Varying a minibinder against a MarR family regulator

The surface this binder covers is mostly helical, with leucines set among arginines at one end, a phenylalanine and a histidine near the middle, and mixed acidic and basic side chains at the other end. It belongs to a MarR family transcriptional regulator from Burkholderiales, the negative regulator of the multidrug operon emrRAB.

Target sequence: MTQPSRLDRLLAGRPPELANAIAASRMLFRVAHLLEARIDEALAPFGIDMREYLALVLIADHAVEPLRPSDLSTTLDATRTQVTRLLDGLEKKGLAQRLAGSSTDRRSLHLAQTDAARDLLRRAAPGVHAAYQSGWSAVGTDGTGKALRVLKLLHRELSPPESP

The 66-residue starting binder meets this surface with two helices, chiefly the second, and has this sequence: SDEELYRKIIQNIIDKLAALQAAERALEAAEATGDSHKIWKAEREYRYAKFEFLFALLLLYLFLNR

Predicted complex (target, then binder):
């Protein structure tokens, strides 16, 4: 059976726009899974996973306007329980802190990263960047740019409408 | 043949269901450890196994409705 794949055979005769959407969507999920695994692998020597790395980068990017745990839940598309577990682990590793927020607002907690986290991000960055690049190197710079434009459009179309 | 394609579709469903059930057990085991690193990895694999199983079911739907 060296014929077209099962999917190709089943999509034959269907409208091209539907067939392509099904195939592209499946491939998107498969590629995302593979990329996550490669990034986790690059991070393993540093004792963190991709979710922890992304949280630390987000906290670092918001040093002036610190994030709250609820901001991570939204950004990482994670439940409150998952975020609590993530932050507990980062605090145990000495990589993040939950600090008291403004007294005028509430007793809300805000997130800060430690000097250890800044050092870890610096040391991990080359390997993580290589993981991203090696996954896209076969596509090339132009192909990657086209893919990015398509992904931005899809993200916009699938996102909820903005508030007025 | 259609018969051969159908058998492959059914075998794929069986294989993906087994993989999903294994991933579910692995996630339960990881959750019992309380280790966020193990839980994250198991959750990631579970999401992928679930997607692959649901896609296997889509293949059957497409076969039956071609």
């Amino acid at each position: 059976m060296t014929q077209p794949s099962r999917l190709d055979r089943l999509l034959a005769g269907r409208p091209p726009e539907l067939a392509n959407a099904i195939a592209a969507s499946r491939m998107l999920f498969r590629v995302a899974h593979l990329l996550e695994a490669r990034i986790d692998e690059a991070l393993a020597p540093f004792g963190i996973d991709m979710r922890e790395y992304l949280a630390l980068v987000l906290i670092a990017d918001h040093a002036v306007e610190p994030l709250r745990p609820s901001d991570l839940s939204t950004t990482l598309d994670a439940t409150r329980t998952q975020v609590t577990r993530l932050l507990d682990g980062l605090e145990k590793k000495g990589l993040a802190q939950r600090l008291a927020g403004s007294s005028t607002d509430r007793r809300s907690l805000h997130l800060a990263q430690t000097d250890a986290a800044r050092d870890l991000l610096r040391r991990a960055a080359p390997g993580v960047h290589a993981a991203y690049q090696s996954g896209w190197s076969a596509v090339g710079t132009d192909g990657t740019g086209k893919a990015l434009r398509v992904l931005k459009l899809l993200h916009r179309e699938l996102s909820p409408p903005e508030s007025p | 043949s259609d018969e051969e394609l159908y058998r492959k579709i059914i075998q794929n469903i069986i294989d993906k269901l087994a993989a999903l059930q294994a991933a579910e057990r692995a996630l339960e085991a990881a959750e019992a450890t309380g280790d966020s690193h193990k839980i994250w990895k198991a959750e990631r694999e579970y999401r992928y196994a679930k997607f692959e199983f649901l896609f296997a079911l889509l293949l059957l739907y497409l076969f039956l409705n071609r």

All structures and binding effects here are computed predictions, not experimental findings. Each design is made from the running best, initially the starting binder, and compared with it.

When H37N/F51I is applied, contact with the target should strengthen. On the second helix, binder H37 rests against target I48 and D49 and hydrogen bonds to D49, whereas asparagine hydrogen bonds to target D49, E52 and K93. An amide both donates and accepts hydrogen bonds, which plausibly suits these mixed charges. Binder I51 keeps target F29 but gives up R26. Neither edit is tested alone, and both carry forward.

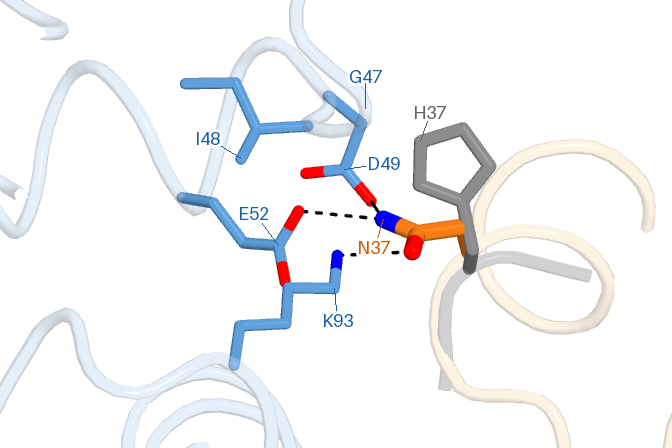
H37N beside target D49, E52 and K93, with the old side chain gray, the new one orange and target residues blue. Dashes in these pictures mark polar contacts in a single prediction; the discussion ignores those that don't recur across predictions.

With Y48L/E52D, the binder is expected to bind less tightly. Midway along the second helix, leucine lies against target R30 and H33 as tyrosine does, while the shorter acid at binder position 52 switches its salt bridge from target R26 to R30. Binder F55 also loses target I22. These modest shifts do not clearly explain the result.

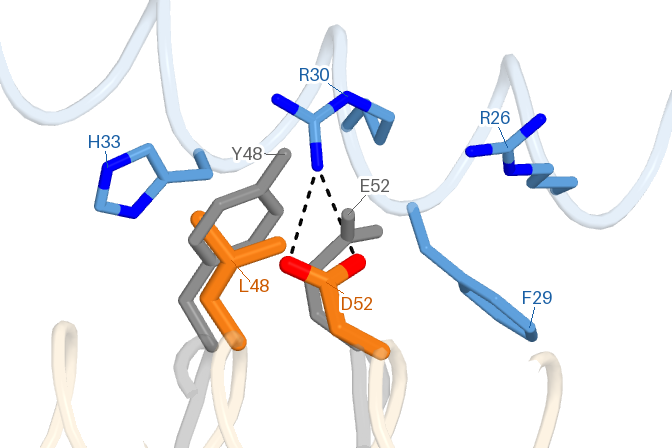
Y48L/E52D with target R26, F29, R30 and H33.

For K8Q/F55Q, predicted binding stays about level. On the first helix, glutamine replaces a positive charge near target R9 with a hydrogen bond to it. Binder Q55 loses the ring's nonpolar contacts with target L7 and I22 but stays against R26, adding a backbone hydrogen bond. A gain may offset a loss, and neither edit is kept.

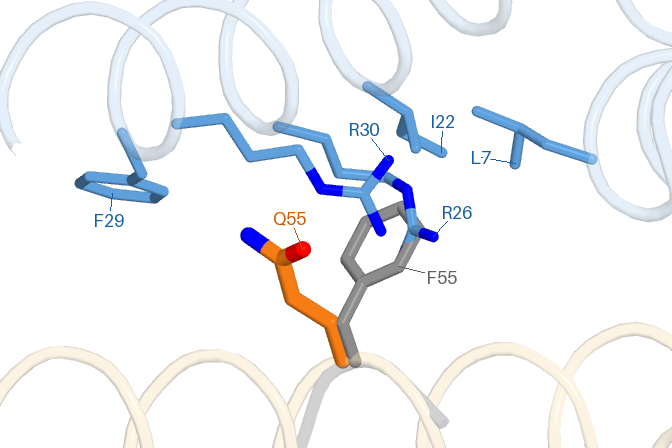
F55Q with target L7, I22 and R26.

If the binder undergoes N37H/E43D, its complex with the target is predicted to form less readily. Histidine trades the hydrogen bonds to target D49, E52 and K93 for one to the G47 backbone and contact with I48 and D49. Shortening binder E43 removes its salt bridge to target R85, and binder R47 loses its bridge to target E36. The loss of polar pairings is a likely cause.

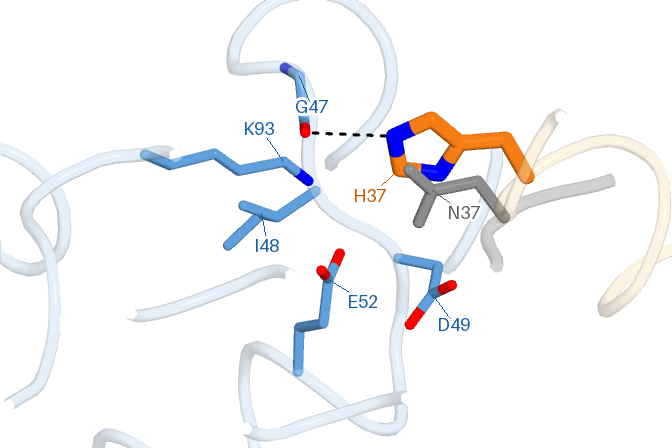
N37H among target G47, I48, D49, E52 and K93.

Adding I9W/L62Q/F63Y to the binder should make binding weaker. The three original side chains, drawn from both helices, gather around target L10. Afterward, binder W9 has no steady partner, Q62 keeps only its backbone hydrogen bond to target R14, and binder Y63 merely grazes the leucine. Uncovering this nonpolar patch probably accounts for the decline.

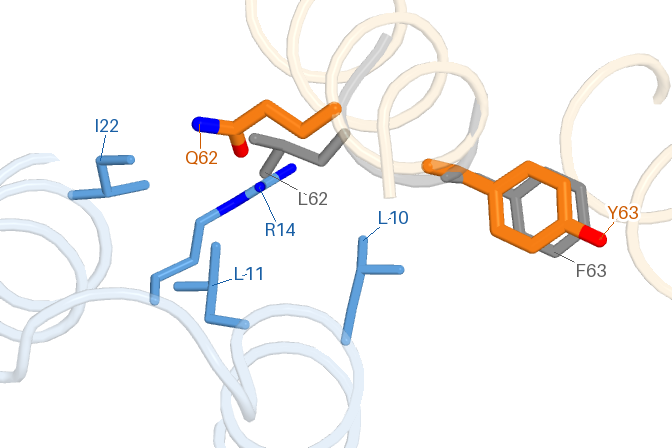
L62Q/F63Y near target L10, L11 and R14.

When N12E/Y48H is applied, the hold on the target should strengthen. Binder N12, on the first helix, only brushes target R6, but glutamate supplies the opposite charge and forms a salt bridge. The smaller ring of binder H48 stays on target H33 and leaves R30. The new bridge is an appealing explanation, although the edits are not separated. Both join the running best.

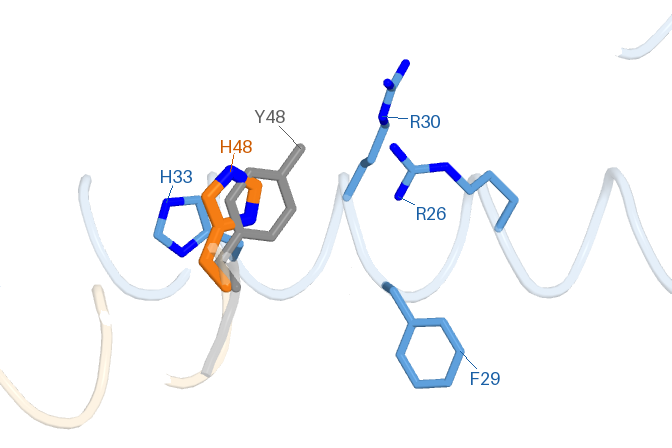
Y48H beside target R30 and H33.

With E12D/R66N, the binder is expected to bind about as tightly. The shorter aspartate loses the salt bridge and only skims target Q3 and R6, while the binder's terminal residue remains marginal near target R14. This cautions against crediting the previous gain to that bridge alone. The running best is unchanged.

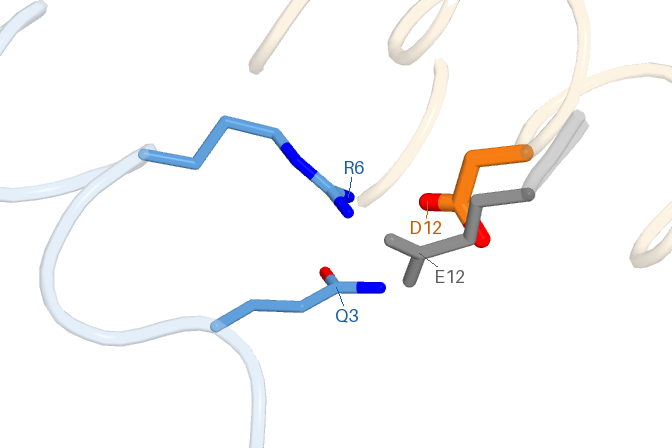
E12D near target Q3 and R6.

For W40H/R66Q, predicted binding goes down. Binder W40, on the second helix, hydrogen bonds to target D40 and spreads over D49, M50 and R51. Histidine preserves the hydrogen bond and the D49 contact but reaches neither M50 nor R51. Since binder position 66 stays peripheral, the smaller ring is the likelier cause.

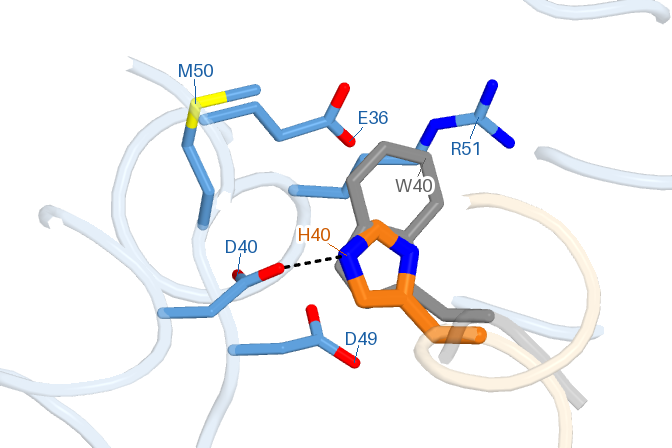
W40H with target D40, D49, M50 and R51.

If the binder undergoes S36N/H48L/F55Y, the complex is expected to form less readily. On the second helix, N36 meets target R85 more loosely than serine does, and binder Y55 keeps target R26 but loses L7. Binder L48 adds target R30, yet binder L5 and I39 lose target R6 and R85, respectively. Loosening at both ends may outweigh the added contact.

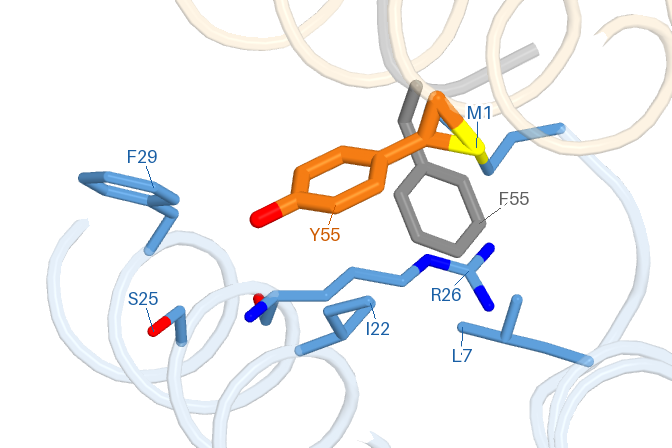
F55Y among target L7, I22, R26 and F29.

Adding K8E/L59E/R66Q to the binder should make binding tighter. Reversing the charge at binder position 8 removes a lysine from beside target R9 and creates a salt bridge to R6. Late in the second helix, E59 retains leucine's contacts with target L7 and L10 while bridging to both R6 and R26. Glutamate seems well suited here, with a carbon stem for the leucines and a charged tip for the arginines. Binder Q66 stays at the margin. The gain belongs to the set, and all three edits carry forward.

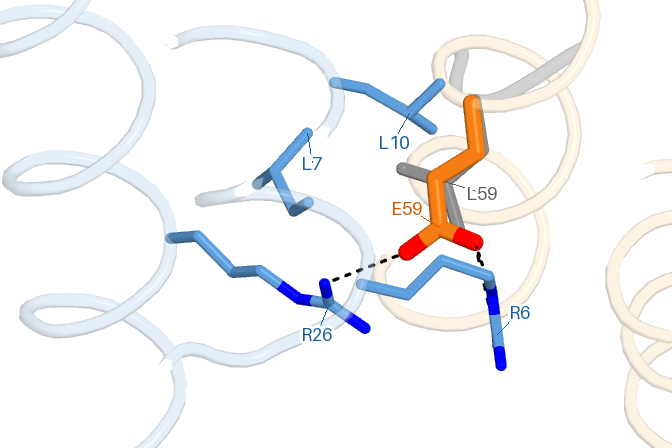
L59E with target R6, L7, L10 and R26.

When S36W/I51R/L58R is applied, contact with the target should weaken greatly. Binder W36 still meets target R85, and the arginine at binder position 51 still meets target F29, but binder R58 loses leucine's faint touch on target I22. Binder W40 also loses its hydrogen bond to target D40. Added positive charge near an arginine-rich surface may be costly, as may the bulk at position 36.

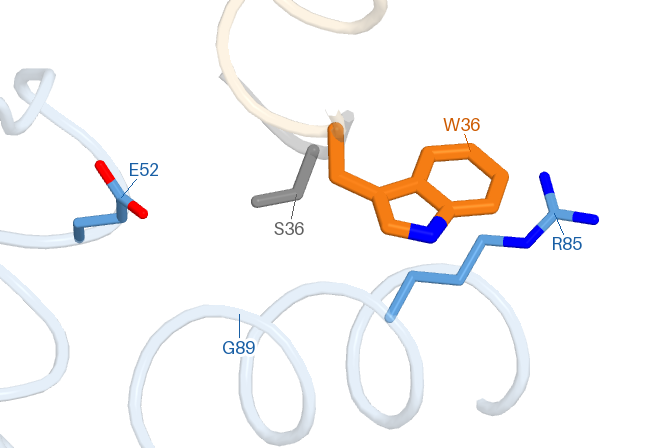
S36W beside target E52, R85 and G89.

With I39P/E52K, the binder is expected to bind less tightly. In the running best, binder E52 now pairs with target R30, and lysine forfeits that salt bridge. Binder P39 still touches target R85, but proline lacks a backbone amide hydrogen and may strain the second helix. Either edit could contribute.

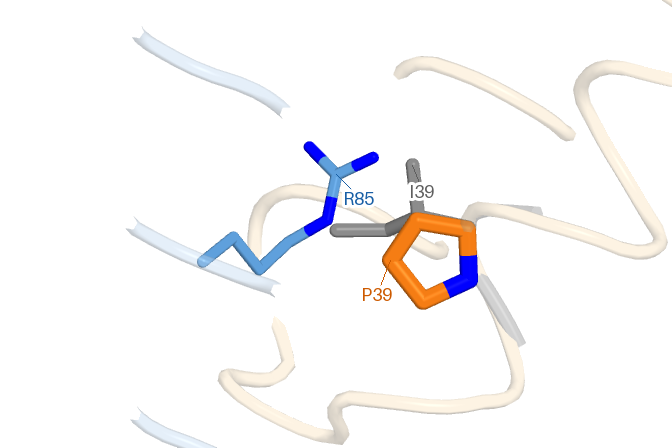
I39P next to target R85.

For E52R/F55W, predicted binding goes down sharply. A positive side chain at binder position 52 again loses target R30 and finds no lasting substitute. Despite its size, binder W55 retains only target R26, releasing F29. Mismatched charge and an ill-fitting ring probably compound each other.

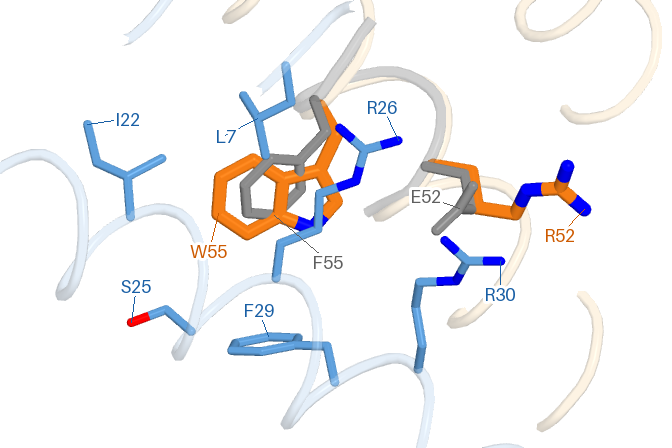
E52R/F55W with target R26, F29 and R30.

If the binder undergoes I9Y/E59P/F63S, the complex is predicted to form far less readily. Proline erases the salt bridges from binder position 59 to target R6 and R26 and may distort the helix. Binder Y9 and S63 both let go of target L10. This end of the interface thus loses charged and nonpolar contacts together.

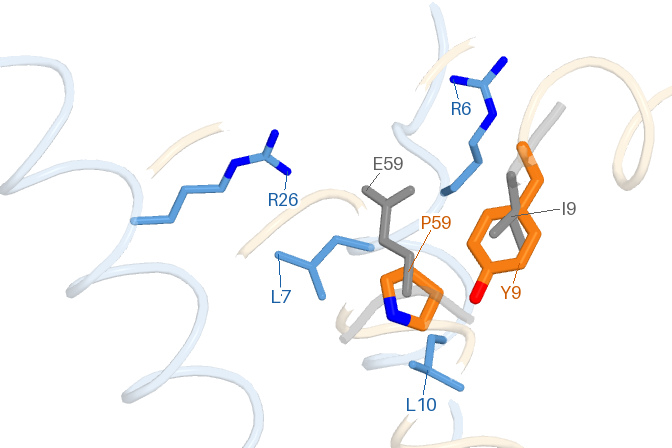
I9Y/E59P among target R6, L7, L10 and R26.

Adding L5R/I51F to the binder should make binding much weaker. Binder L5 leans on target R6, whereas arginine makes no stable contact. Along the same helix, I9 loses target L10 and binder E12 loses its bridge to target R6. Position 51 touches target F29 either way, so repulsion that displaces the first helix is the more plausible explanation.

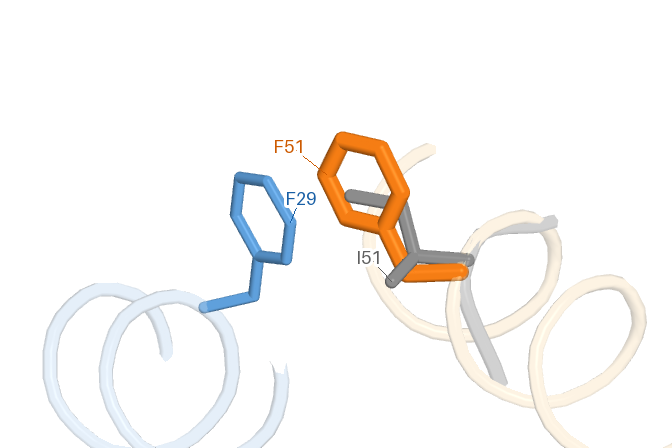
I51F next to target F29.

When W40D/E52D is applied, the hold on the target should weaken. Tryptophan's broad contact with target E36, D49, M50 and R51 disappears, along with its hydrogen bond, leaving an acid that probably repels target D49. Binder D52 pairs with target R26 instead of R30, and binder E59 loses its own bridge to R26.

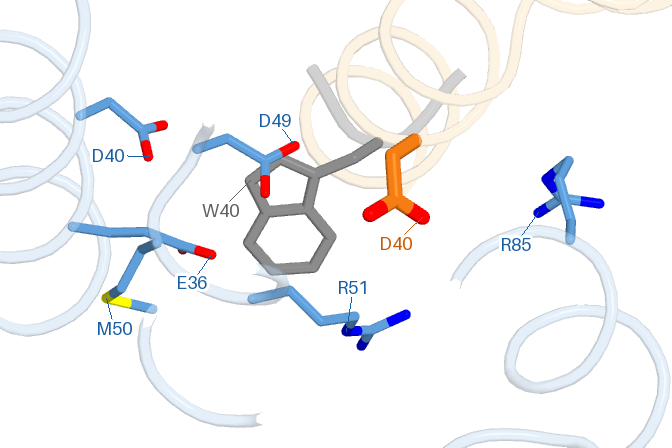
W40D with target E36, D40, D49, M50 and R51.

With E12D/N37R/E52Q, the binder is expected to bind less tightly. Here binder D12 keeps the salt bridge to target R6, which points toward the other edits. Binder R37 lies along the target loop from G47 to D49 without asparagine's hydrogen bonds, and binder Q52 offers target R30 a hydrogen bond in place of a salt bridge.

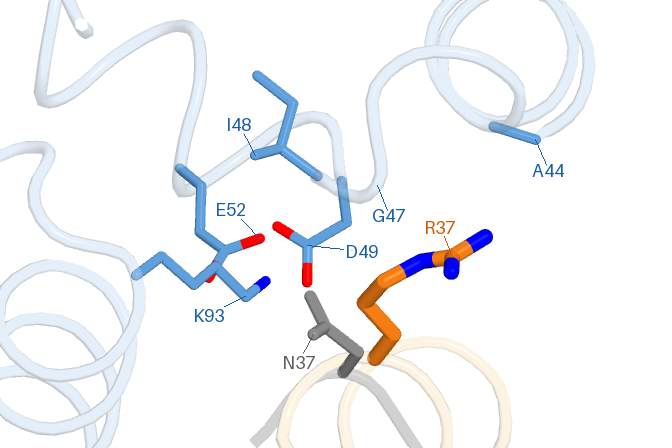
N37R beside target G47, I48, D49, E52 and K93.

For W40R/L62Y/F63W, predicted binding goes down steeply. Binder R40 gains salt bridges to target D49 and E52, but it sits near the positive K93 and covers less of the target. Binder N37 loses its hydrogen bonds to those same acids, which suggests competition for partners. At the other end, binder Y62 trades target R14 for L7, while binder W63 stays on target L10. New salt bridges evidently need not repay what is lost around them.

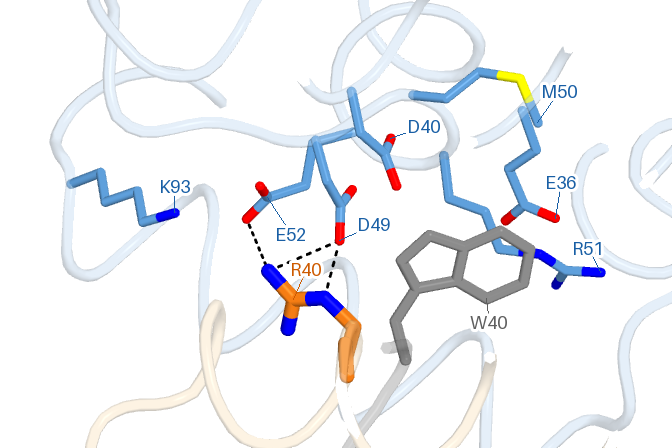
W40R among target D40, D49, R51, E52 and K93.

The best design overall carries K8E/N12E/H37N/Y48H/F51I/L59E/R66Q and is predicted to bind far more tightly than the starting binder. Its sequence is: SDEELYREIIQEIIDKLAALQAAERALEAAEATGDSNKIWKAEREYRHAKIEFLFALLELYLFLNQ

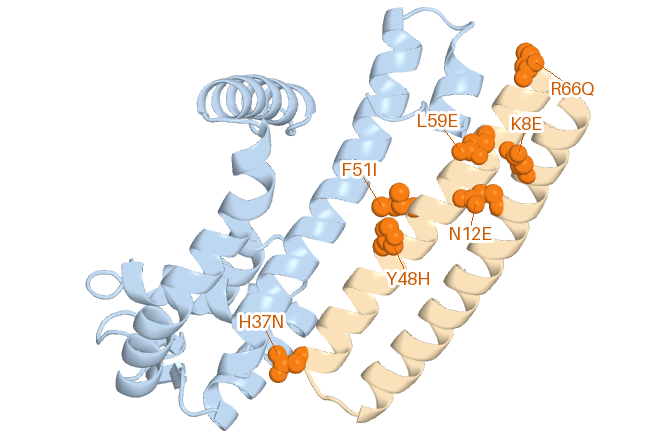
The whole final complex, with the target pale blue, the binder pale orange and side chains that differ from the start as orange spheres.

Against this target, the predictions favor acids facing the arginines. Binder E8, E12 and E59 surround target R6, with E59 also reaching target R26, and binder E52 pairs with target R30. Beside these charges they favor nonpolar cover, with binder I9, L62 and F63 around target L10, binder L5 against target R6, and binder I51 and F55 on target F29. Binder H48 sits on target H33.

At the other end, the predictions favor a compact amide at binder position 37, for target D49, E52 and K93, and a broad, hydrogen-bonding tryptophan at position 40. Binder S36 and I39 rest against target R85. Binder R44 and R47 pair with target D40 and E36, though neither is varied, and position 66 appears to matter little.

Because the edits come in groups, advice on any one position is an inference. With that limit, the predictions favor avoiding positive charge at binder positions 5, 51, 52 and 58, proline within the second helix, and larger rings at positions 9, 55, 62 and 63. They also favor keeping binder N37, W40 and E52, since every design that replaces one of them is predicted to bind less tightly.